Varying a nanobody against a PhnB-like protein

A methionine in a surface loop, with a proline just before it and a phenylalanine a few residues on, marks the site studied here. The target is a PhnB-like domain-containing protein from Bacteroidota, possibly one domain of a longer chain, and the binder is a nanobody. All structures and changes in binding are computer predictions, with nothing measured.

Target sequence: MIKLNTYINFKNNECLGAMEFYQSILGGNLNVMSVKGSPMEDAFPDGINILHADLTGDDFTIQGTDIANPDVEATNGIVSITLNCPNLEDMRNKFARLSEGGKTVHPIMTFFAGSMGNVVDKYGVRWGIFTEEKE

Starting nanobody: QVQLVESGGGLVQAGGSLRLSCAASGSSISNYYMGWYRQAPGKQRDFLAVIDLVGNTNYADSVKGRFTISRDNAKNTAYLQMNSLKVEDTAVYYCAALDVVETGEYYWGQGTQVTVSS

The predicted pose of the binder on its target:
């Protein structure tokens, strides 16, 4: 059985802060392994904080790391993570929260299939926040 | 619980190449970071290479550009391709696996000898 997961390569040691931010918005169980004190501490230069983080909810998994190559930045705009929210209230709340410190790409608007807005959050992750409900 | 068995070691001339394999059994390595280390006689075990769940890698400076770590989750195996070998690469080579998702457990293989002759 195929399961699709999101794996985010964070820059500037932002993994822990970002994953805690997503947990505060989406809920779920967050497991974090730091480089310092881990069995593979010697595998990484000083100043790399998070070896692996895993945020798991009932219907999603988001993983992240600080160990990625700095050149990963080249992928902006090609991929968005889409949240399918149960109603307008939830969509508006998540849009507002993900917009904190970030950049609205497209304000929430109603169209034939529902309502949607797009944001790049303060960590540079692009989100589409959608519900089938219309305003 | 994972068991790791290294293979592919042996005697090779300086400048040559060798490919090590680390076959895992007992669990899928899909949740594991995989690593390679070595220990030369009278020295501490040294880090060489690590590969995460999606293929991000890091290397010790001493092997950067000469050694390549890879993984094949379908075969439950990690590899170390060693090129341009030097006499100072002579050591016992160890595979390691770290469960970063569920348990935090860390496992070692028993090692395979690599001897580089001049």
């Amino acid at each position: 059985m195929i399961k699709l997961n999101t794996y985010i390569n964070f820059k500037n040691n932002e993994c822990l802060g970002a994953m805690e931010f997503y947990q505060s918005i989406l809920g779920g169980n967050l497991n974090v392994m730091s480089v310092k004190g881990s069995p593979m501490e010697d595998a990484f230069p000083d100043g790399i904080n998070i070896l692996h983080a895993d945020l798991t909810g009932d219907d999603f998994t988001i993983q992240g790391t600080d160990i990625a190559n700095p050149d990963v930045e080249a992928t902006n705009g090609i991929v968005s993570i889409t949240l399918n929210c149960p109603n307008l209230e939830d969509m508006r709340n998540k849009f507002a929260r993900l917009s904190e410190g970030g950049k609205t790409v497209h304000p929430i608007m109603t169209f034939f299939a529902g309502s949607m807005g797009n944001v790049v959050d303060k960590y540079g992750v692009r989100w589409g926040i959608f519900t089938e409900e219309k305003e | 619980q994972v068991q790791l068995v290294e293979s592919g070691g042996g005697l090779v001339q300086a400048g040559g190449s060798l490919r090590l394999s680390c076959a895992a059994s007992g669990s899928s390595i899909s949740n594991y970071y995989m690593g390679w280390y070595r220990q030369a006689p009278g020295k501490q075990r040294d880090f060489l290479a690590v590969i995460d769940l999606v293929g991000n890698t890091n290397y010790a400076d001493s092997v950067k550009g000469r050694f390549t770590i890879s993984r094949d989750n379908a075969k439950n195996t990690a590899y170390l391709q060693m090129n341009s070998l030097k006499v100072e690469d002579t050591a016992v080579y160890y595979c390691a696996a770290l469960d970063v998702v569920e348990t935090g457990e860390y496992y070692w293989g028993q090692g395979t000898q690599v001897t580089v002759s001049s």

Residues are numbered sequentially along each chain, without an antibody numbering scheme. The methionine is the target's Met40, and the nanobody reaches it from all three of its binding loops, through Tyr33 in CDR1, Val50 in CDR2, and Leu98 and Tyr106 in CDR3. CDR2 also extends to the target's strand residues Tyr7 and Asn9. Each variant is compared with the parent sequence, meaning the best design so far.

The first variant changes the nanobody's Val54 to Tyr, in CDR2, and it underperforms badly in silico. Valine rests against the ring of the target's Tyr7. With tyrosine, the model finds no reliable placement for the nanobody, so the new contacts are unknown. Two aromatic rings can pair well, but this spot may suit only a compact, nonpolar side chain.

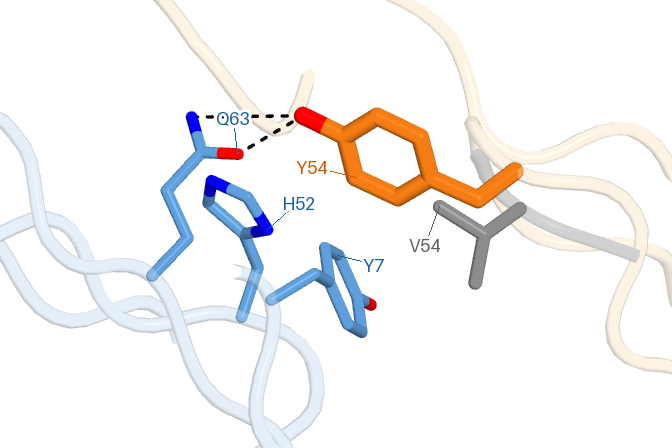
Val54 to Tyr near the target's Tyr7, His52 and Gln63, with the old side chain in gray, the new one in orange and target residues in blue. These views use one predicted model apiece and draw its polar contacts as dashes; the description keeps to bonds found in a majority of the models.

In CDR3, substituting Tyr106 to Gly makes the nanobody less likely to bind, by the model. The tyrosine lies against the target's Pro39 and Met40, both good partners for an aromatic face. Glycine has no side chain to offer them and also makes the backbone more flexible. The variant has no trustworthy predicted arrangement, but lost nonpolar contact is a plausible cause.

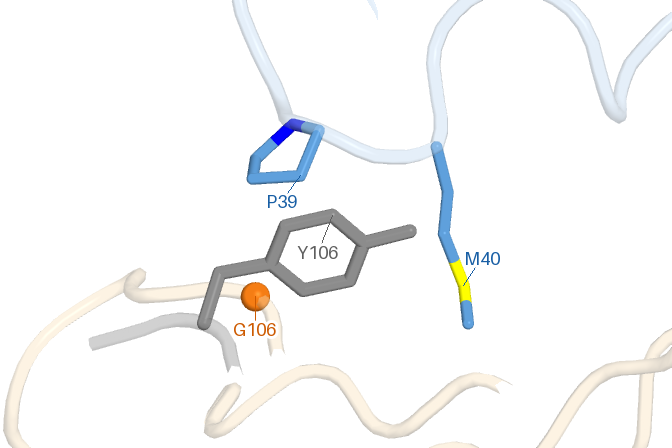
Tyr106 to Gly beside the target's Pro39 and Met40.

Next comes Asn58 to His in CDR2, which underperforms the parent sequence in silico. Asparagine forms a hydrogen bond with the backbone of the target's Ala43, in a helix, and touches the neighboring Phe44. Histidine can also form hydrogen bonds, but its ring is bulkier and holds its polar atoms in different places. That may spoil the fit, although the complex is too uncertain to show it.

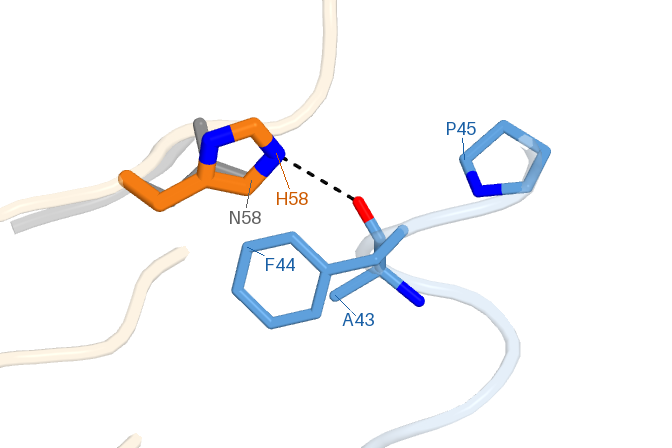
Asn58 to His near the target's Ala43, Phe44 and Pro45.

With Asn58 to Gly at the same position, the nanobody is far less likely to bind, by the model. Removing the side chain removes both the amide that bonds to the target's Ala43 and the atoms that meet Phe44. No dependable complex emerges. Together with the histidine result, this suggests that asparagine does useful work here, and that simply making room does not help.

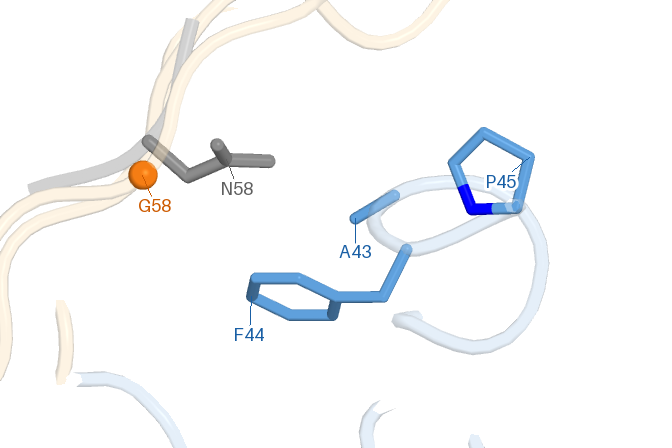
Asn58 to Gly, shown with the target's Ala43, Phe44 and Pro45.

Val50 to Ile adds a single carbon to a CDR2 side chain, and the variant underperforms in silico. Valine sits among the target's Met40, Ala43 and Phe44. Isoleucine keeps Met40 and Phe44 but trades Ala43 for Ile67, and the effects spread. The nanobody's Tyr33 gains a hydrogen bond to the target's His52, and its Val100 reaches the target's Met33. Meanwhile, Tyr33 loses the target's Met40, Leu98 loses the target's Pro39, and Asn58 no longer bonds to the target's Ala43. The longer side chain seems to nudge the nanobody away from this stretch of loop and helix.

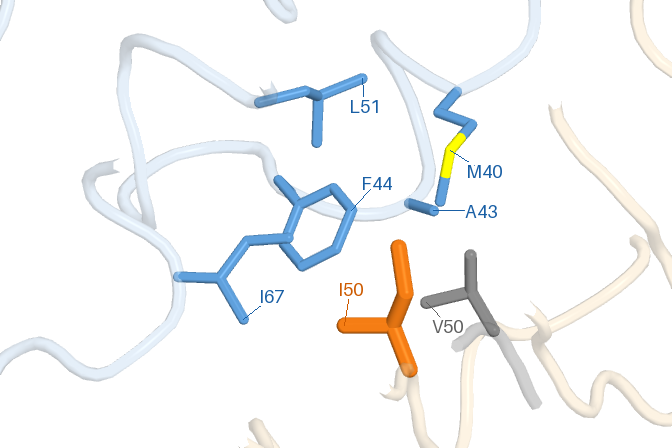
Val50 to Ile among the target's Met40, Ala43, Phe44, Leu51 and Ile67.

Changing the nanobody's Asn58 to Asp leaves it much less likely to bind, by the model. Aspartate has nearly the shape of asparagine, but it is negatively charged and normally cannot donate a hydrogen bond. If asparagine donates to the backbone oxygen of the target's Ala43, aspartate would face that oxygen with another acceptor, close to the target's acidic Asp42. This remains an inference, since the model cannot place the variant with confidence.

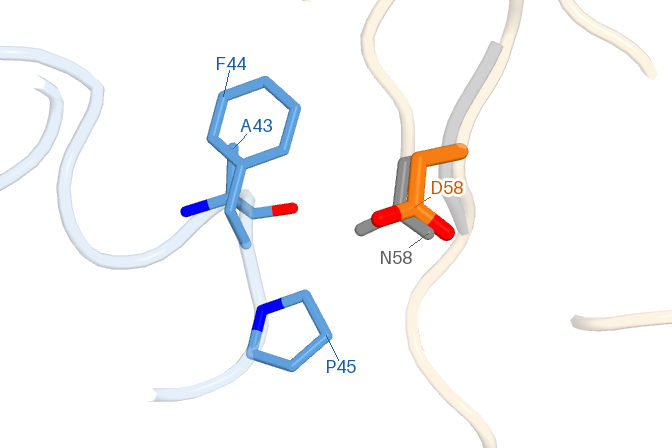
Asn58 to Asp, laid onto the parent's pose, near the target's Ala43, Phe44 and Pro45.

The CDR3 substitution Leu98 to Trp underperforms in silico. Leucine fits against the target's Met33, Pro39 and Met40, a nonpolar cluster well matched to a branched hydrocarbon. Tryptophan is also hydrophobic, but its double ring is broad and rigid. Crowding is a reasonable guess, with no settled structure to confirm it.

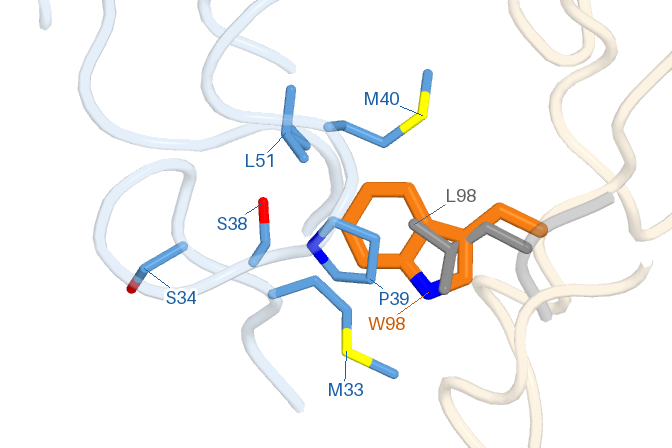
Leu98 to Trp near the target's Met33, Pro39, Met40 and Leu51.

In CDR1, Tyr33 to Gly yields a variant that is far less likely to bind, by the model. The tyrosine touches the target's Met40, Leu51 and Ile67, and forms hydrogen bonds with the target's Tyr7 and the backbone of Leu51. Glycine can supply none of these side-chain contacts, and the prediction no longer settles on a complex. The result suggests that the position needs a side chain, without showing which part of tyrosine matters.

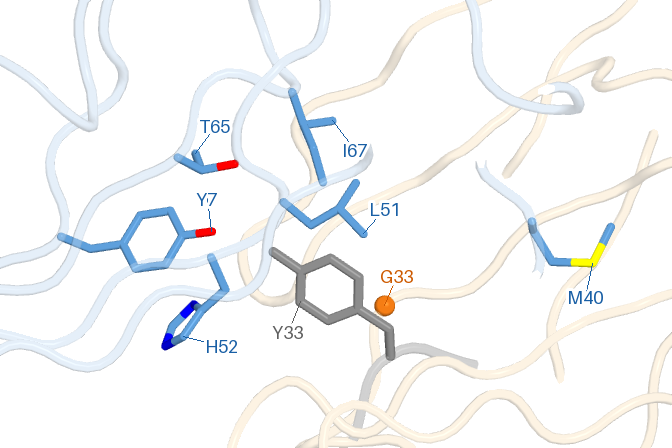
Tyr33 to Gly, with the target's Tyr7, Met40, Leu51 and Ile67 around it.

Back in CDR3, Tyr106 to Phe outperforms the parent sequence in silico. Phenylalanine meets the target's Pro39 and Met40 just as tyrosine does, so the contacts alone do not explain the gain. The missing hydroxyl has no predicted hydrogen bond to the target, and dropping it may lower the cost of shedding water on binding. Read alongside the glycine variant, this points to the ring as the useful part. The variant becomes the parent sequence.

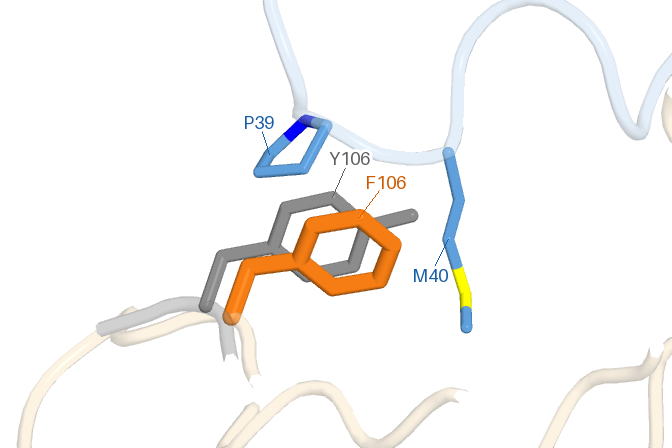
Tyr106 to Phe against the target's Pro39 and Met40.

On that background, Tyr33 to Val in CDR1 makes the nanobody more likely to bind, by the model. Valine keeps only the contact with the target's Met40, giving up Leu51, Ile67 and tyrosine's hydrogen bonds. Other nanobody residues adjust. Val100 now reaches the target's Met33 and Leu51, and Asn56 reaches Ile67. In exchange, Val50 loses the target's Met40, Asp52 loses its hydrogen bond to the target's Tyr7, and Leu53 moves off that same ring.

A smaller side chain may let CDR3 settle closer to the target's nonpolar strand residues, while still providing the contact with Met40 that glycine cannot. Tyrosine's hydrogen bonds appear dispensable. The parent sequence now carries both Val33 and Phe106.

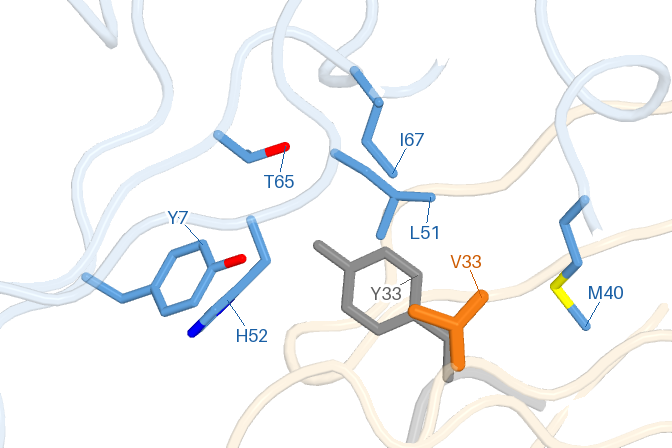
Tyr33 to Val near the target's Tyr7, Met40, Leu51 and Ile67.

Val54 to Thr, in CDR2, underperforms this updated parent sequence in silico. Threonine has almost the shape of valine and still touches the target's Tyr7, but one methyl group has become a hydroxyl with no predicted hydrogen bond to the target. Setting an unpartnered polar group against the ring probably carries a cost. Both this result and the earlier tyrosine fit a preference for a small hydrocarbon here.

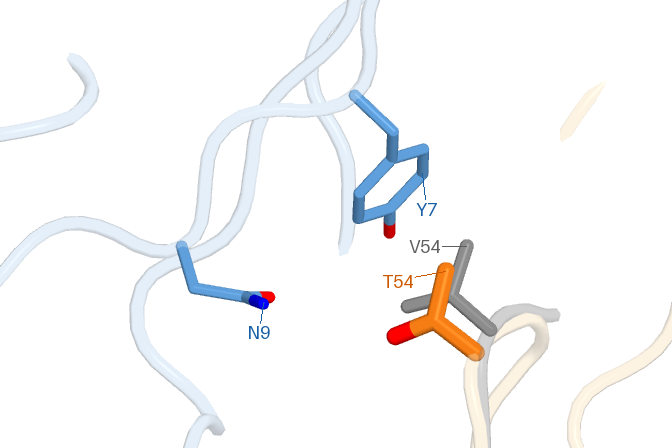
Val54 to Thr beside the target's Tyr7 and Asn9.

The model rates a nanobody with Asn58 to Trp as far less likely to bind. In the current parent sequence, this CDR2 asparagine's only clear contact is its hydrogen bond to the backbone of the target's Ala43. Tryptophan keeps that bond and spreads over the target's Phe44, Pro45 and Pro70, while the nanobody's Val50 regains the target's Met40. These added contacts do not account for the decline. Since histidine, glycine and aspartate also fall short, the position may need the size and neutral amide of asparagine together.

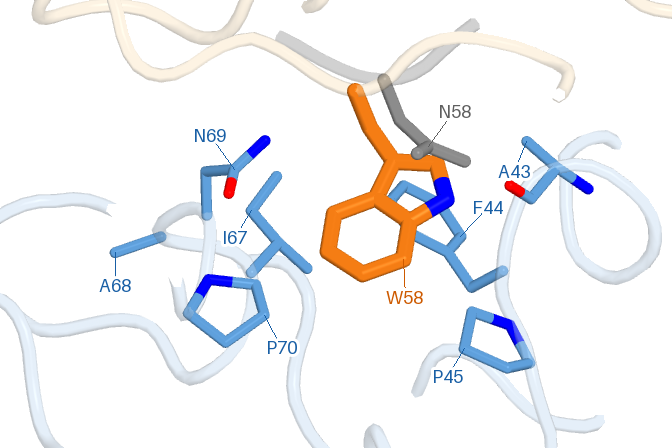
Asn58 to Trp near the target's Ala43, Phe44, Pro45 and Pro70.

Another CDR2 substitution, Leu53 to Phe, underperforms by a wide margin in silico. Leucine only grazes the target's His52, whereas phenylalanine lies against both His52 and Tyr7. At the same time, the nanobody's Val100 loses the target's Leu51, a contact that arrived with Val33. The ring may wedge the surfaces apart, although that one loss hardly explains so large a drop.

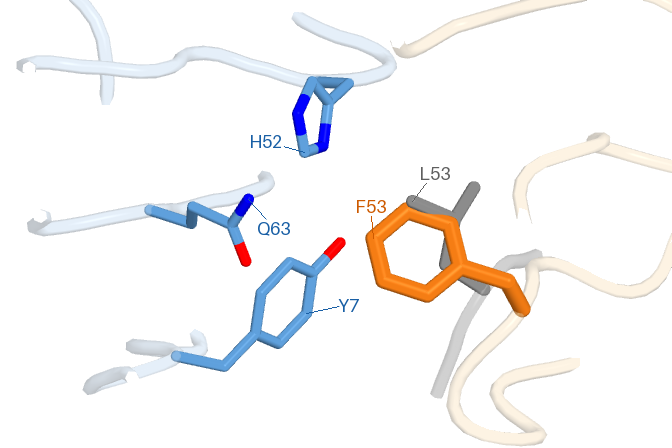
Leu53 to Phe near the target's Tyr7, His52 and Gln63.

When Asn56 changes to Tyr, also in CDR2, the nanobody becomes much less likely to bind, by the model. Asparagine forms a hydrogen bond with the target's Asn9 while touching Ile67 and Ala68. Tyrosine retains those nonpolar contacts but loses the bond, and the nanobody's Asp52 slips off the target's Ile67. Amide side chains pair readily because each can both donate and accept, and a long aromatic residue seems a poor stand-in.

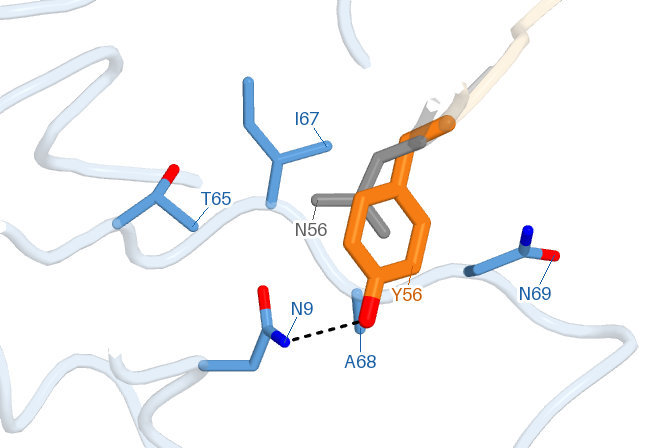
Asn56 to Tyr near the target's Asn9, Ile67, Ala68 and Asn69.

Asp52 to Leu in CDR2 leaves the nanobody about as likely to bind as before, by the model. Aspartate touches the target's Ile67, and leucine keeps that contact while adding Phe44. Nearby, the nanobody's Asn56 exchanges its nonpolar contact with the target's Ile67 for a hydrogen bond to that residue's backbone, and also reaches Asn69. Leucine looks like the better match for such hydrophobic neighbors, but the changes apparently balance out. The parent sequence keeps Asp52.

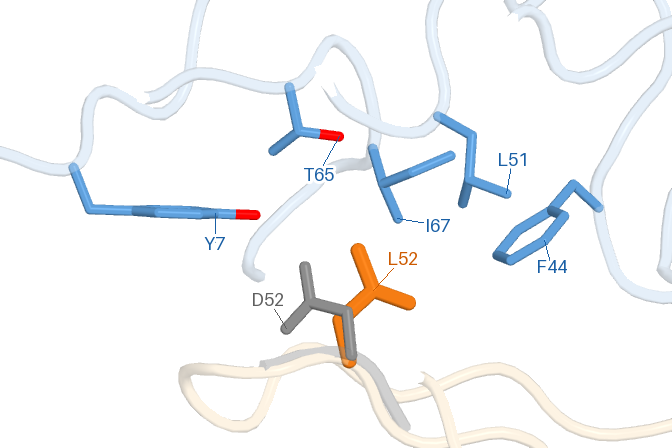
Asp52 to Leu near the target's Tyr7, Phe44, Leu51 and Ile67.

The best design overall therefore carries Tyr33 to Val and Tyr106 to Phe. It far outperforms the starting nanobody in silico, though its predicted interface is only moderately certain.

Final nanobody: QVQLVESGGGLVQAGGSLRLSCAASGSSISNYVMGWYRQAPGKQRDFLAVIDLVGNTNYADSVKGRFTISRDNAKNTAYLQMNSLKVEDTAVYYCAALDVVETGEFYWGQGTQVTVSS

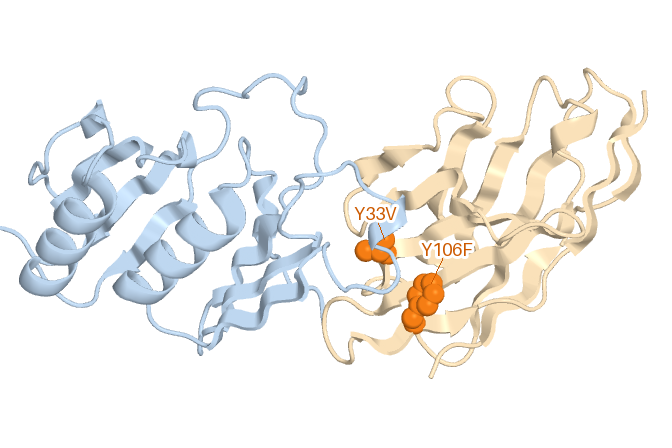
The whole final complex, with the target in pale blue, the nanobody in pale orange and the side chains that differ from the start as orange spheres.

For this target, the predictions favor closely fitted nonpolar side chains around its Met33, Pro39 and Met40. On the nanobody, that means a compact valine at position 33, leucine at 98 and a ring without a hydroxyl at 106. Val50 does better than isoleucine against the target's Ala43 and Phe44, and Val54 suits the target's Tyr7. The nanobody's Val100 covers the target's Met33, Leu51 and His52, and its framework Phe47 meets the target's Asp42 and Ala43, but neither position is tested by substitution.

The favored polar contacts come from the nanobody's neutral amides, with Asn56 bonding to the target's Asn9 and Asn58 to the backbone of the target's Ala43. Nanobody position 52 accepts either aspartate or leucine. The predictions argue against glycine at 33, 58 or 106, a hydroxyl at 54, a negative charge at 58, and bulky rings at 53, 54, 56, 58 or 98, even where those rings touch more of the target.